The starting design is a 71-residue minibinder set against a bacterial TonB C-terminal domain-containing protein.

Target: MKRVYLILTMITILTFTGCTTTKSSHKFIKKAEDLPIDFSIVEKKPEMVGGMRSLYKRVIYPDSALNEGINGKVILEFICSKTGKPTKIKILYENPKGFGFGKASISALEKCNFKPGVHNGKPVSVITRLPIRFVAK

Starting design: QEERERAELTAKLEELAKEADPETARLMRREMKRMNARELRQFYLELKDMPPSMREFGVRPWIPADELEQQ

The predicted pose of the binder on its target:
């Protein structure tokens, strides 16, 4: 807590501030059993609780795109944890940009839960890619 | 050549649409009509490895969340 304050006061010498922004480097290194398996090789693939409809109910179509009848496509990549929680969500693809399709997709996915992937009879973390299409008409 | 490929991909996607609920299938078929062969190929590749519950199609215009929850 106080260490964040000290870092800010030392900004006059900018040699370390860029190197200390790693939120996961010291305390947040995950255990080896959390290493994710590729979606294509996992024996039982993760499945969203309630199906994709659960996600679609939570996504808000961006007003700027809807007003112009603009369709969109987003591909999210995330790790579906062995407890079924989507983590480390990032946007692999967003077209068109600038309408908020990506942000809308992330916000909805964060609220979803999954049946975890299963490999060798055990729940595992899975690298998952999810295409999300927006259809205005 | 492109017309043949388009027809083949449409047939493959139709097989997936038959596994979807009627409304999802209708939307898939409508969008497929707008796609060229390259777009259809990309669409098929996105869906073919997904479990059926994960192949449902598409976010639609804003409907208030409470109306969706009631349906």
């Amino acid at each position: 807590m106080k260490r964040v304050y000290l870092i800010l006061t030392m900004i006059t010498i900018l040699t370390f501030t860029g190197c200390t922004t790693t939120k996961s480097s010291h305390k947040f290194i995950k255990k080896a059993e959390d290493l994710p398996i590729d979606f294509s090789i996992v024996e039982k693939k993760p499945e969203m609780v309630g199906g994709m409809r659960s996600l679609y109910k939570r996504v808000i179509y961006p007003d700027s795109a809807l007003n112009e009848g603009i369709n969109g496509k987003v591909i999210l990549e995330f790790i579906c944890s062995k407890t079924g929680k989507p983590t480390k969500i990032k946007i692999l693809y967003e077209n068109p940009k600038g309408f908020g399709f990506g942000k809308a997709s992330i916000s909805a996915l964060e609220k979803c839960n999954f049946k975890p992937g299963v490999h060798n009879g055990k729940p595992v973390s899975v690298i998952t890619r999810l295409p999300i299409r927006f259809v205005a008409k | 050549q492109e017309e043949r490929e388009r027809a083949e991909l449409t047939a493959k996607l139709e097989e997936l649409a038959k596994e979807a609920d009627p409304e999802t299938a209708r939307l898939m078929r409508r969008e497929m009509k707008r796609m060229n062969a390259r777009e259809l190929r990309q669409f098929y590749l996105e869906l073919k490895d997904m479990p059926p519950s994960m192949r449902e199609f598409g976010v639609r215009p804003w409907i208030p969340a409470d109306e969706l929850e009631q349906q």

All structures and binding effects here are computed predictions, and none was measured by experiment.

The binder meets the target mostly through a long loop after its third helix. In that loop, M50, P51 and M54 cover the target's F39, K45, E47, M48 and M52, while V59 makes backbone hydrogen bonds with target R133 and V135. From the third helix, binder E46 forms salt bridges with target K73 and R133. Each step changes the binder and is compared with the reference, the best design so far.

What follows from changing R to Q at position 34, E to L at position 46 and M to V at position 54?

Prediction: The variant comes out behind, with no reliable pose. Leucine cannot keep E46's salt bridges, and valine has less reach than M54 toward target E47, M48 and M52. Either loss could outweigh removing R34's positive charge from beside target K137.

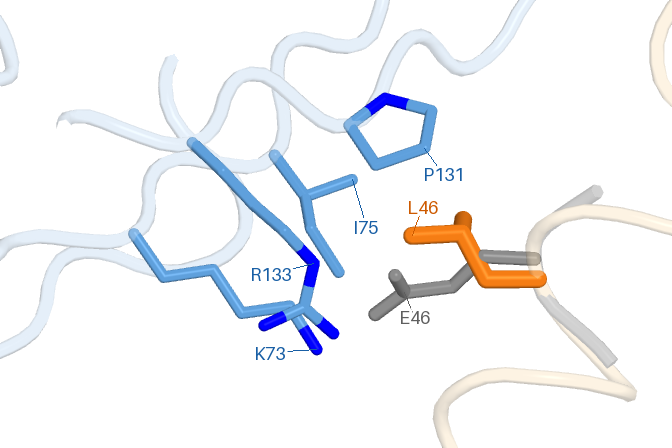
E to L at position 46, overlaid on the reference pose, with the old side chain gray, the new one orange and target K73, P131 and R133 blue. Dashes in these pictures mark polar contacts in a single prediction; the text follows the consensus of the predictions, so the two can differ.

What if E to L at position 46 comes with L to T at position 68?

Prediction: This too comes out behind, and its placement is uncertain. Binder L68 has no lasting contact with the target, so the lost charge at position 46 is the likelier cause.

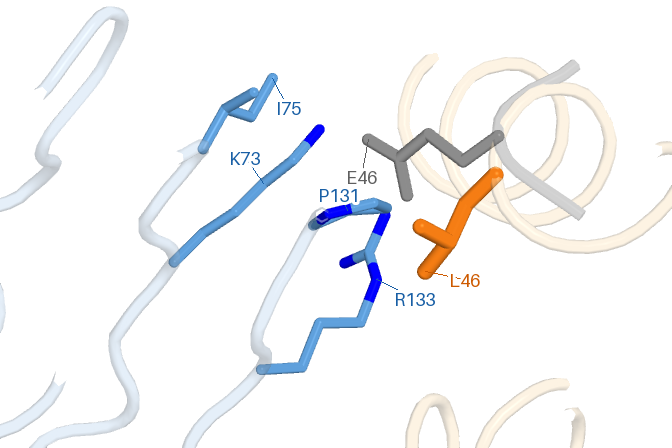
E to L at position 46, overlaid on the reference pose near target K73 and R133.

How does the design fare with E to D at position 46 and P to I at position 61?

Prediction: It falls behind, without a dependable pose. Aspartate keeps the charge but may be too short to span target K73 and R133. Isoleucine replaces a rigid loop proline resting on target L66 and A136, so either change could be responsible.

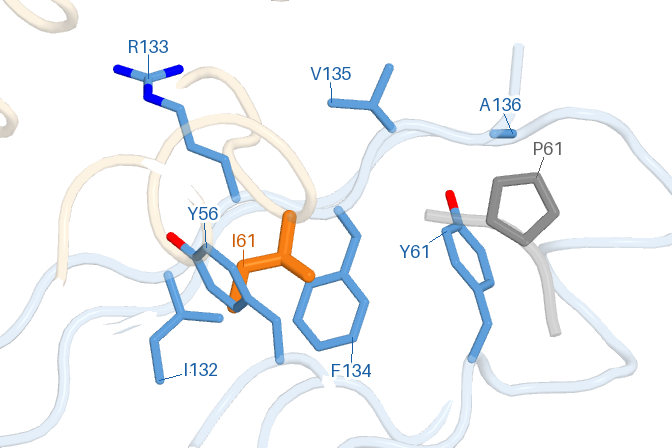
P to I at position 61, overlaid on the reference pose near target Y61, F134 and A136.

How does the loop take M to S at position 50, P to A at position 51 and G to N at position 58?

Prediction: The design comes out behind and cannot be placed with confidence. Binder M50 lies against target F39 and P51 against target K45 and E47, and smaller side chains probably cover that patch less well. G58 only grazes target Y56 and R133, though its flexibility may matter.

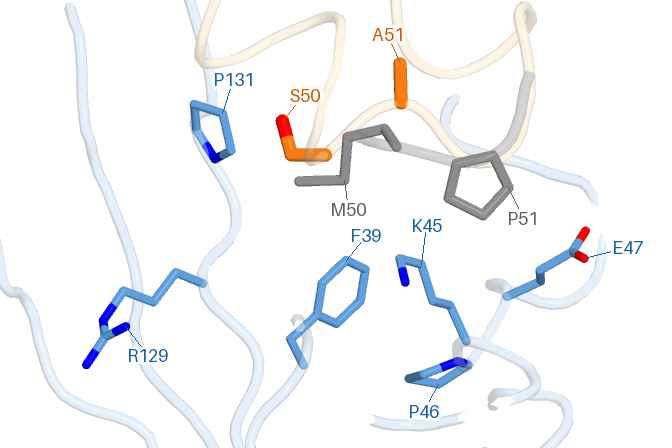
M to S at position 50 and P to A at position 51, overlaid on the reference pose near target F39, K45 and E47.

What comes of E to A at position 31, G to V at position 58 and P to F at position 61?

Prediction: The variant is about level, so the reference stays. The binder sits differently: A31 gives up the contact with target V135, V58 meets target P131, and F61 lies among target M48, M52, F114, T128 and L130, away from the proline's old site. New nonpolar contacts may offset those lost.

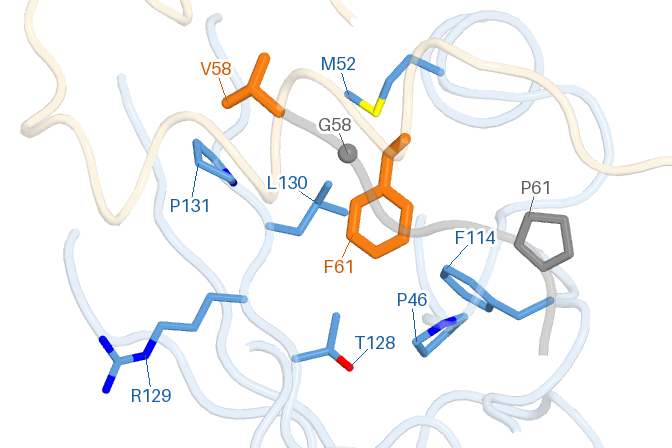
P to F at position 61 and G to V at position 58, with the old binder overlaid on the new pose near target M52, F114 and P131.

What about F to W at position 43, E to W at position 56 and W to L at position 62?

Prediction: It is roughly a tie, and nothing carries forward. Binder W56 lies against target M52 and Y56 without the glutamate's hydrogen bonds, W43 has less contact with target R133, and position 62 remains peripheral. Binder F57 shifts from target R133 to Y56, and M54 gains target F114. Gains and losses appear to cancel.

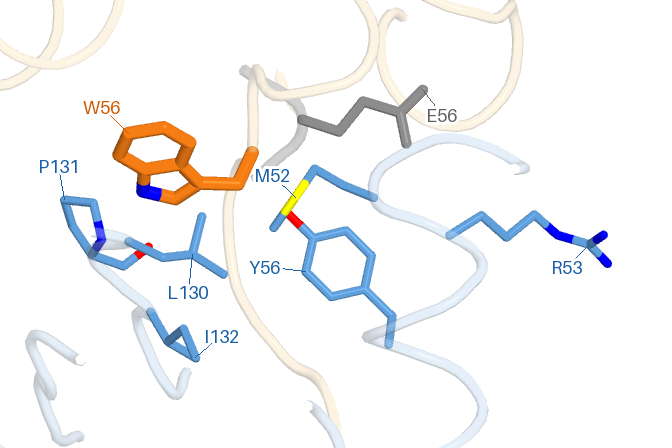
E to W at position 56, beside target M52, R53 and Y56.

Where do E to S at position 46, G to Y at position 58 and L to A at position 68 leave the design?

Prediction: They leave it behind the reference, with an uncertain pose. Serine cannot form salt bridges with target K73 and R133, and tyrosine may crowd the space around the glycine. This step cannot separate the two effects.

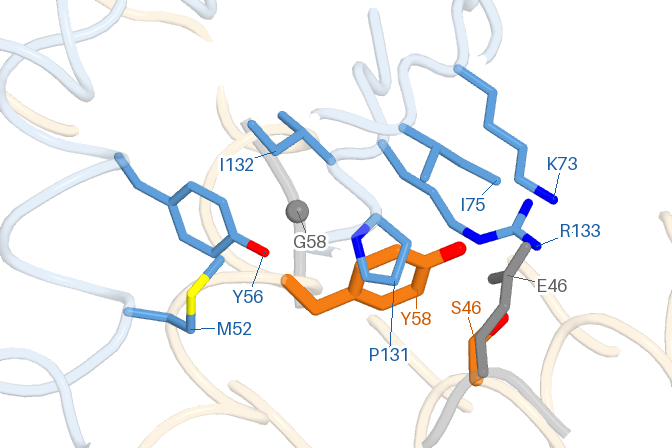
E to S at position 46 and G to Y at position 58, overlaid on the reference pose near target Y56, K73 and R133.

What is the effect of F to Y at position 57 with L to E at position 68?

Prediction: The pair comes out about even and is not kept. Binder Y57 rests on target R133 and V135 as phenylalanine does, suggesting room for the hydroxyl. Position 68 still has no steady partner, and binder E31 loses contact with target V135.

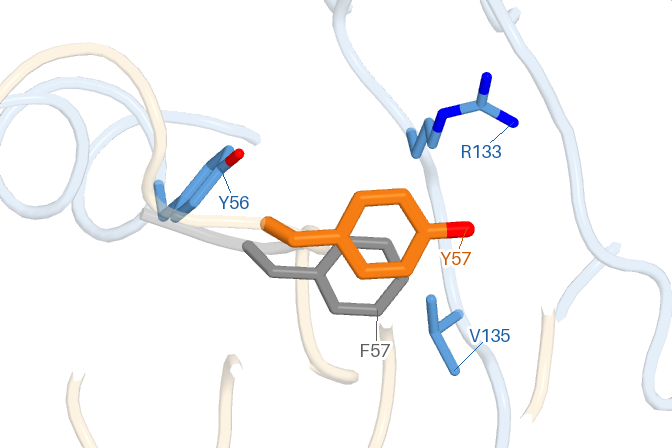
F to Y at position 57, beside target Y56, R133 and V135.

What happens with E to R at position 46 and L to H at position 68?

Prediction: The variant ends up behind, with no trustworthy pose. Arginine would put a positive charge beside target K73 and R133, plausibly turning attraction into repulsion.

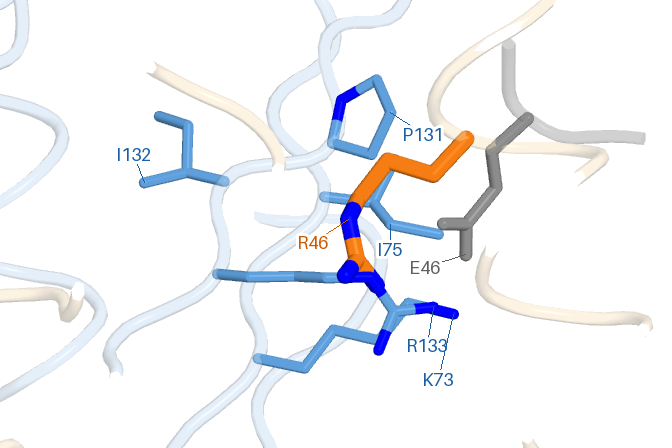
E to R at position 46, overlaid on the reference pose near target K73 and R133.

How do F to L at position 43 and F to H at position 57 compare with the reference?

Prediction: They come out behind, and no clear pose emerges. Both phenylalanines lie against target R133, and F57 also meets target V135. Leucine lacks a flat ring and histidine is smaller and more polar, so either may fit this surface less well.

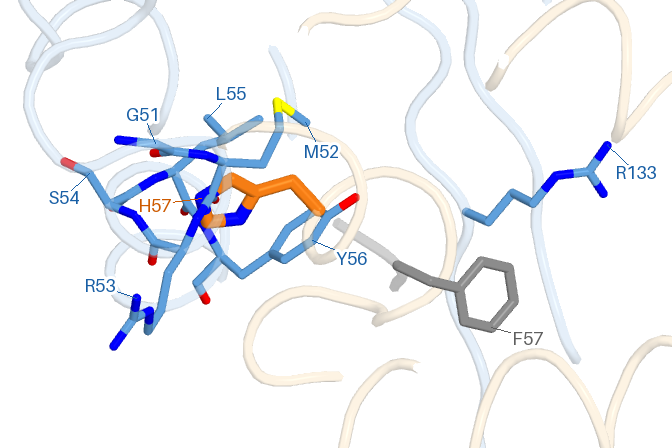
F to H at position 57, overlaid on the reference pose near target R53, Y56 and R133.

What results from R to M at position 30 with G to Y at position 58?

Prediction: This design lands behind, its position unresolved. Methionine cannot supply the hydrogen bond from R30 to the backbone of target K137. The bulky tyrosine is again a suspect, but is never tested alone.

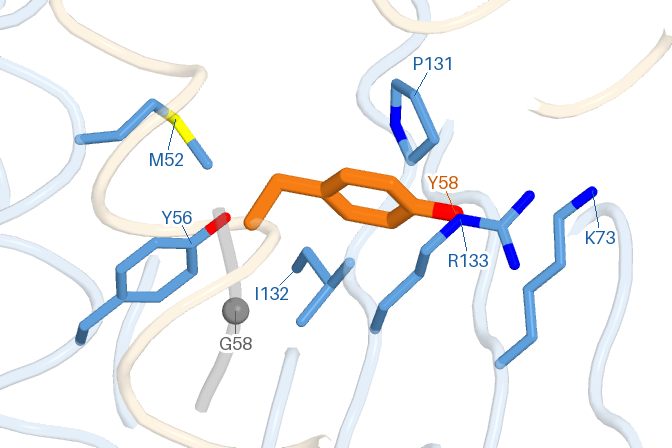
G to Y at position 58, overlaid on the reference pose near target Y56, P131 and R133.

And F to A at position 43 with R to K at position 55?

Prediction: The variant comes out behind and lacks a reliable pose. Binder R55 only brushes target M52, and lysine keeps its charge. Removing the ring that rests on target R133 therefore seems the greater disturbance.

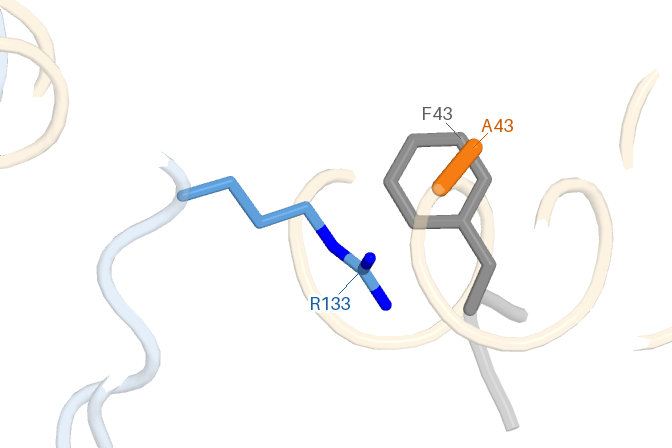
F to A at position 43, overlaid on the reference pose near target R133.

What do E to Q at position 31 and M to E at position 50 do?

Prediction: They put the design behind, with its placement in doubt. In the reference, E31 touches target V135 and M50 touches target F39. Glutamine keeps roughly the same shape, whereas a charged glutamate is probably a poor substitute for methionine against an aromatic ring.

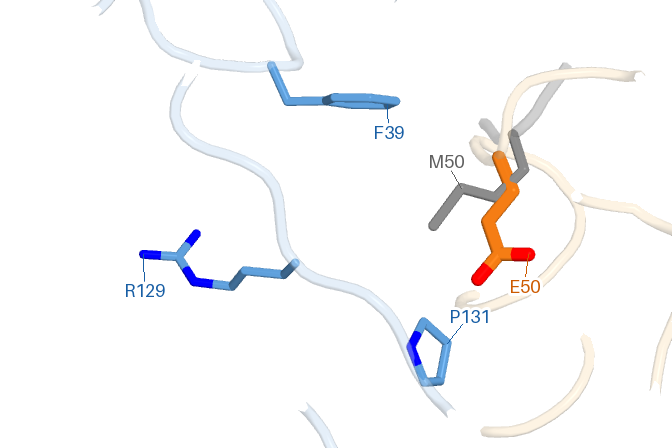
M to E at position 50, overlaid on the reference pose near target F39, R129 and P131.

How does the design respond to Q to D at position 42 and E to G at position 56?

Prediction: It comes out far ahead and becomes the reference. Position 42 loses a glancing contact with target K73. G56 only skims target M52 and Y56, where glutamate lay against M52 and hydrogen-bonded to target R53 and Y56. Elsewhere, binder E23 gains contact with target R53, P51 reaches target F39, and R34 hydrogen-bonds to the backbone of target K137. Binder E31, S53 and F57 lose their links to target V135, E47 and R133, respectively.

The changed residues' own contacts do not explain the gain. Glycine may let the loop settle more comfortably, but neither change is isolated.

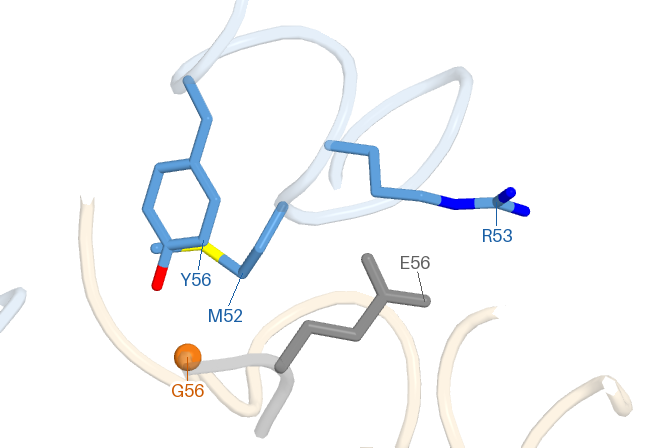
E to G at position 56, beside target M52, R53 and Y56.

From this reference, what follows from D to E at position 21 and F to A at position 43?

Prediction: The variant comes out far behind. Binder D21 forms a salt bridge with target R53, which E21 hardly touches despite having the same charge. Binder F57 also stops packing against target R53 and Y56. Position 43 only grazes target R133 before and after, but its ring may support the binder's shape, so the blame cannot be assigned.

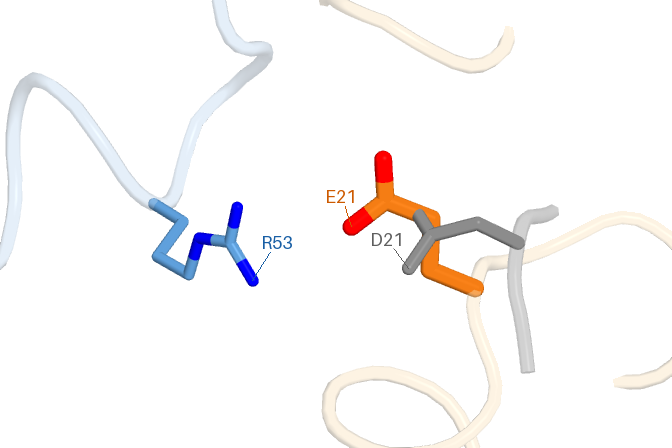
D to E at position 21, beside target R53.

What about M to N at position 35, F to Y at position 57 and I to L at position 63?

Prediction: The design comes out ahead, and all three changes are kept. Binder N35 hydrogen-bonds to target R133, which methionine scarcely reaches, and binder E31 gains a salt bridge to the same arginine. Y57 holds on to target Y56 but leaves target R53, while L63 has no steady contact. Binder R34 trades target K137 for V135, and M54 gains target F39.

Better polar pairing around target R133 may explain the advance, though no single change can take the credit. It comes despite the loss of binder D21's salt bridge and E23's packing with target R53.

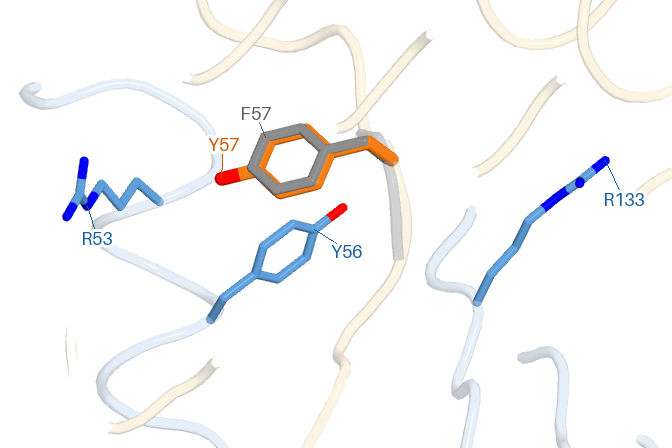
F to Y at position 57, beside target R53, Y56 and R133.

This last reference is the best design overall, far ahead of the start in the prediction and with a confidently modelled interface. It carries N35, D42, G56, Y57 and L63.

Final design: QEERERAELTAKLEELAKEADPETARLMRREMKRNNARELRDFYLELKDMPPSMRGYGVRPWLPADELEQQ

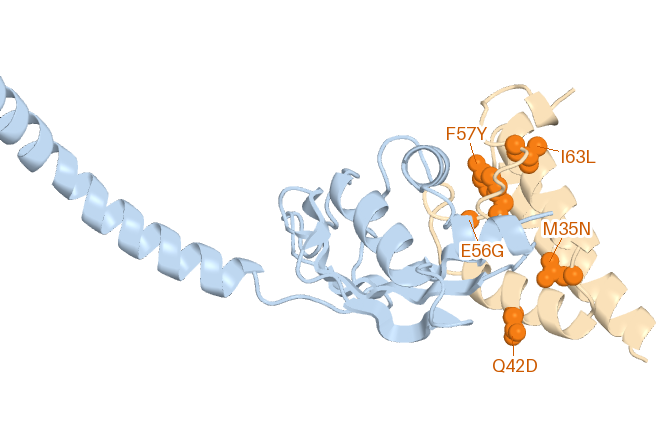
The final complex, with the target pale blue, the binder pale orange and side chains that differ from the start as orange spheres.

The predictions favor a binder that meets this target's positive residues with acidic and polar partners. Binder E46 bridges target K73 and R133, and every variant replacing it comes out behind, although always alongside other changes. Binder E31 and N35 also engage target R133, with F43 lying against it. In the final model, binder E23 forms a salt bridge with target R53.

Along the loop, they favor nonpolar side chains and backbone hydrogen bonds. Binder M50, P51 and M54 gather on target F39, and S53 bonds to the backbone of target M48 and M52. Binder V59 rests on target Y56, V59 and F134 while pairing with the backbone of target R133 and V135, and binder P61 fits against target Y61, L66 and A136. Phenylalanine or tyrosine suits binder position 57, and the largest predicted gain comes with G56 and D42 together.

Since the changes come in groups, the warnings are tentative. The predictions favor designs that avoid shortening, neutralizing or reversing the acid at binder position 46, removing the ring at 43, putting a polar or charged residue at 50, or placing tyrosine at 58.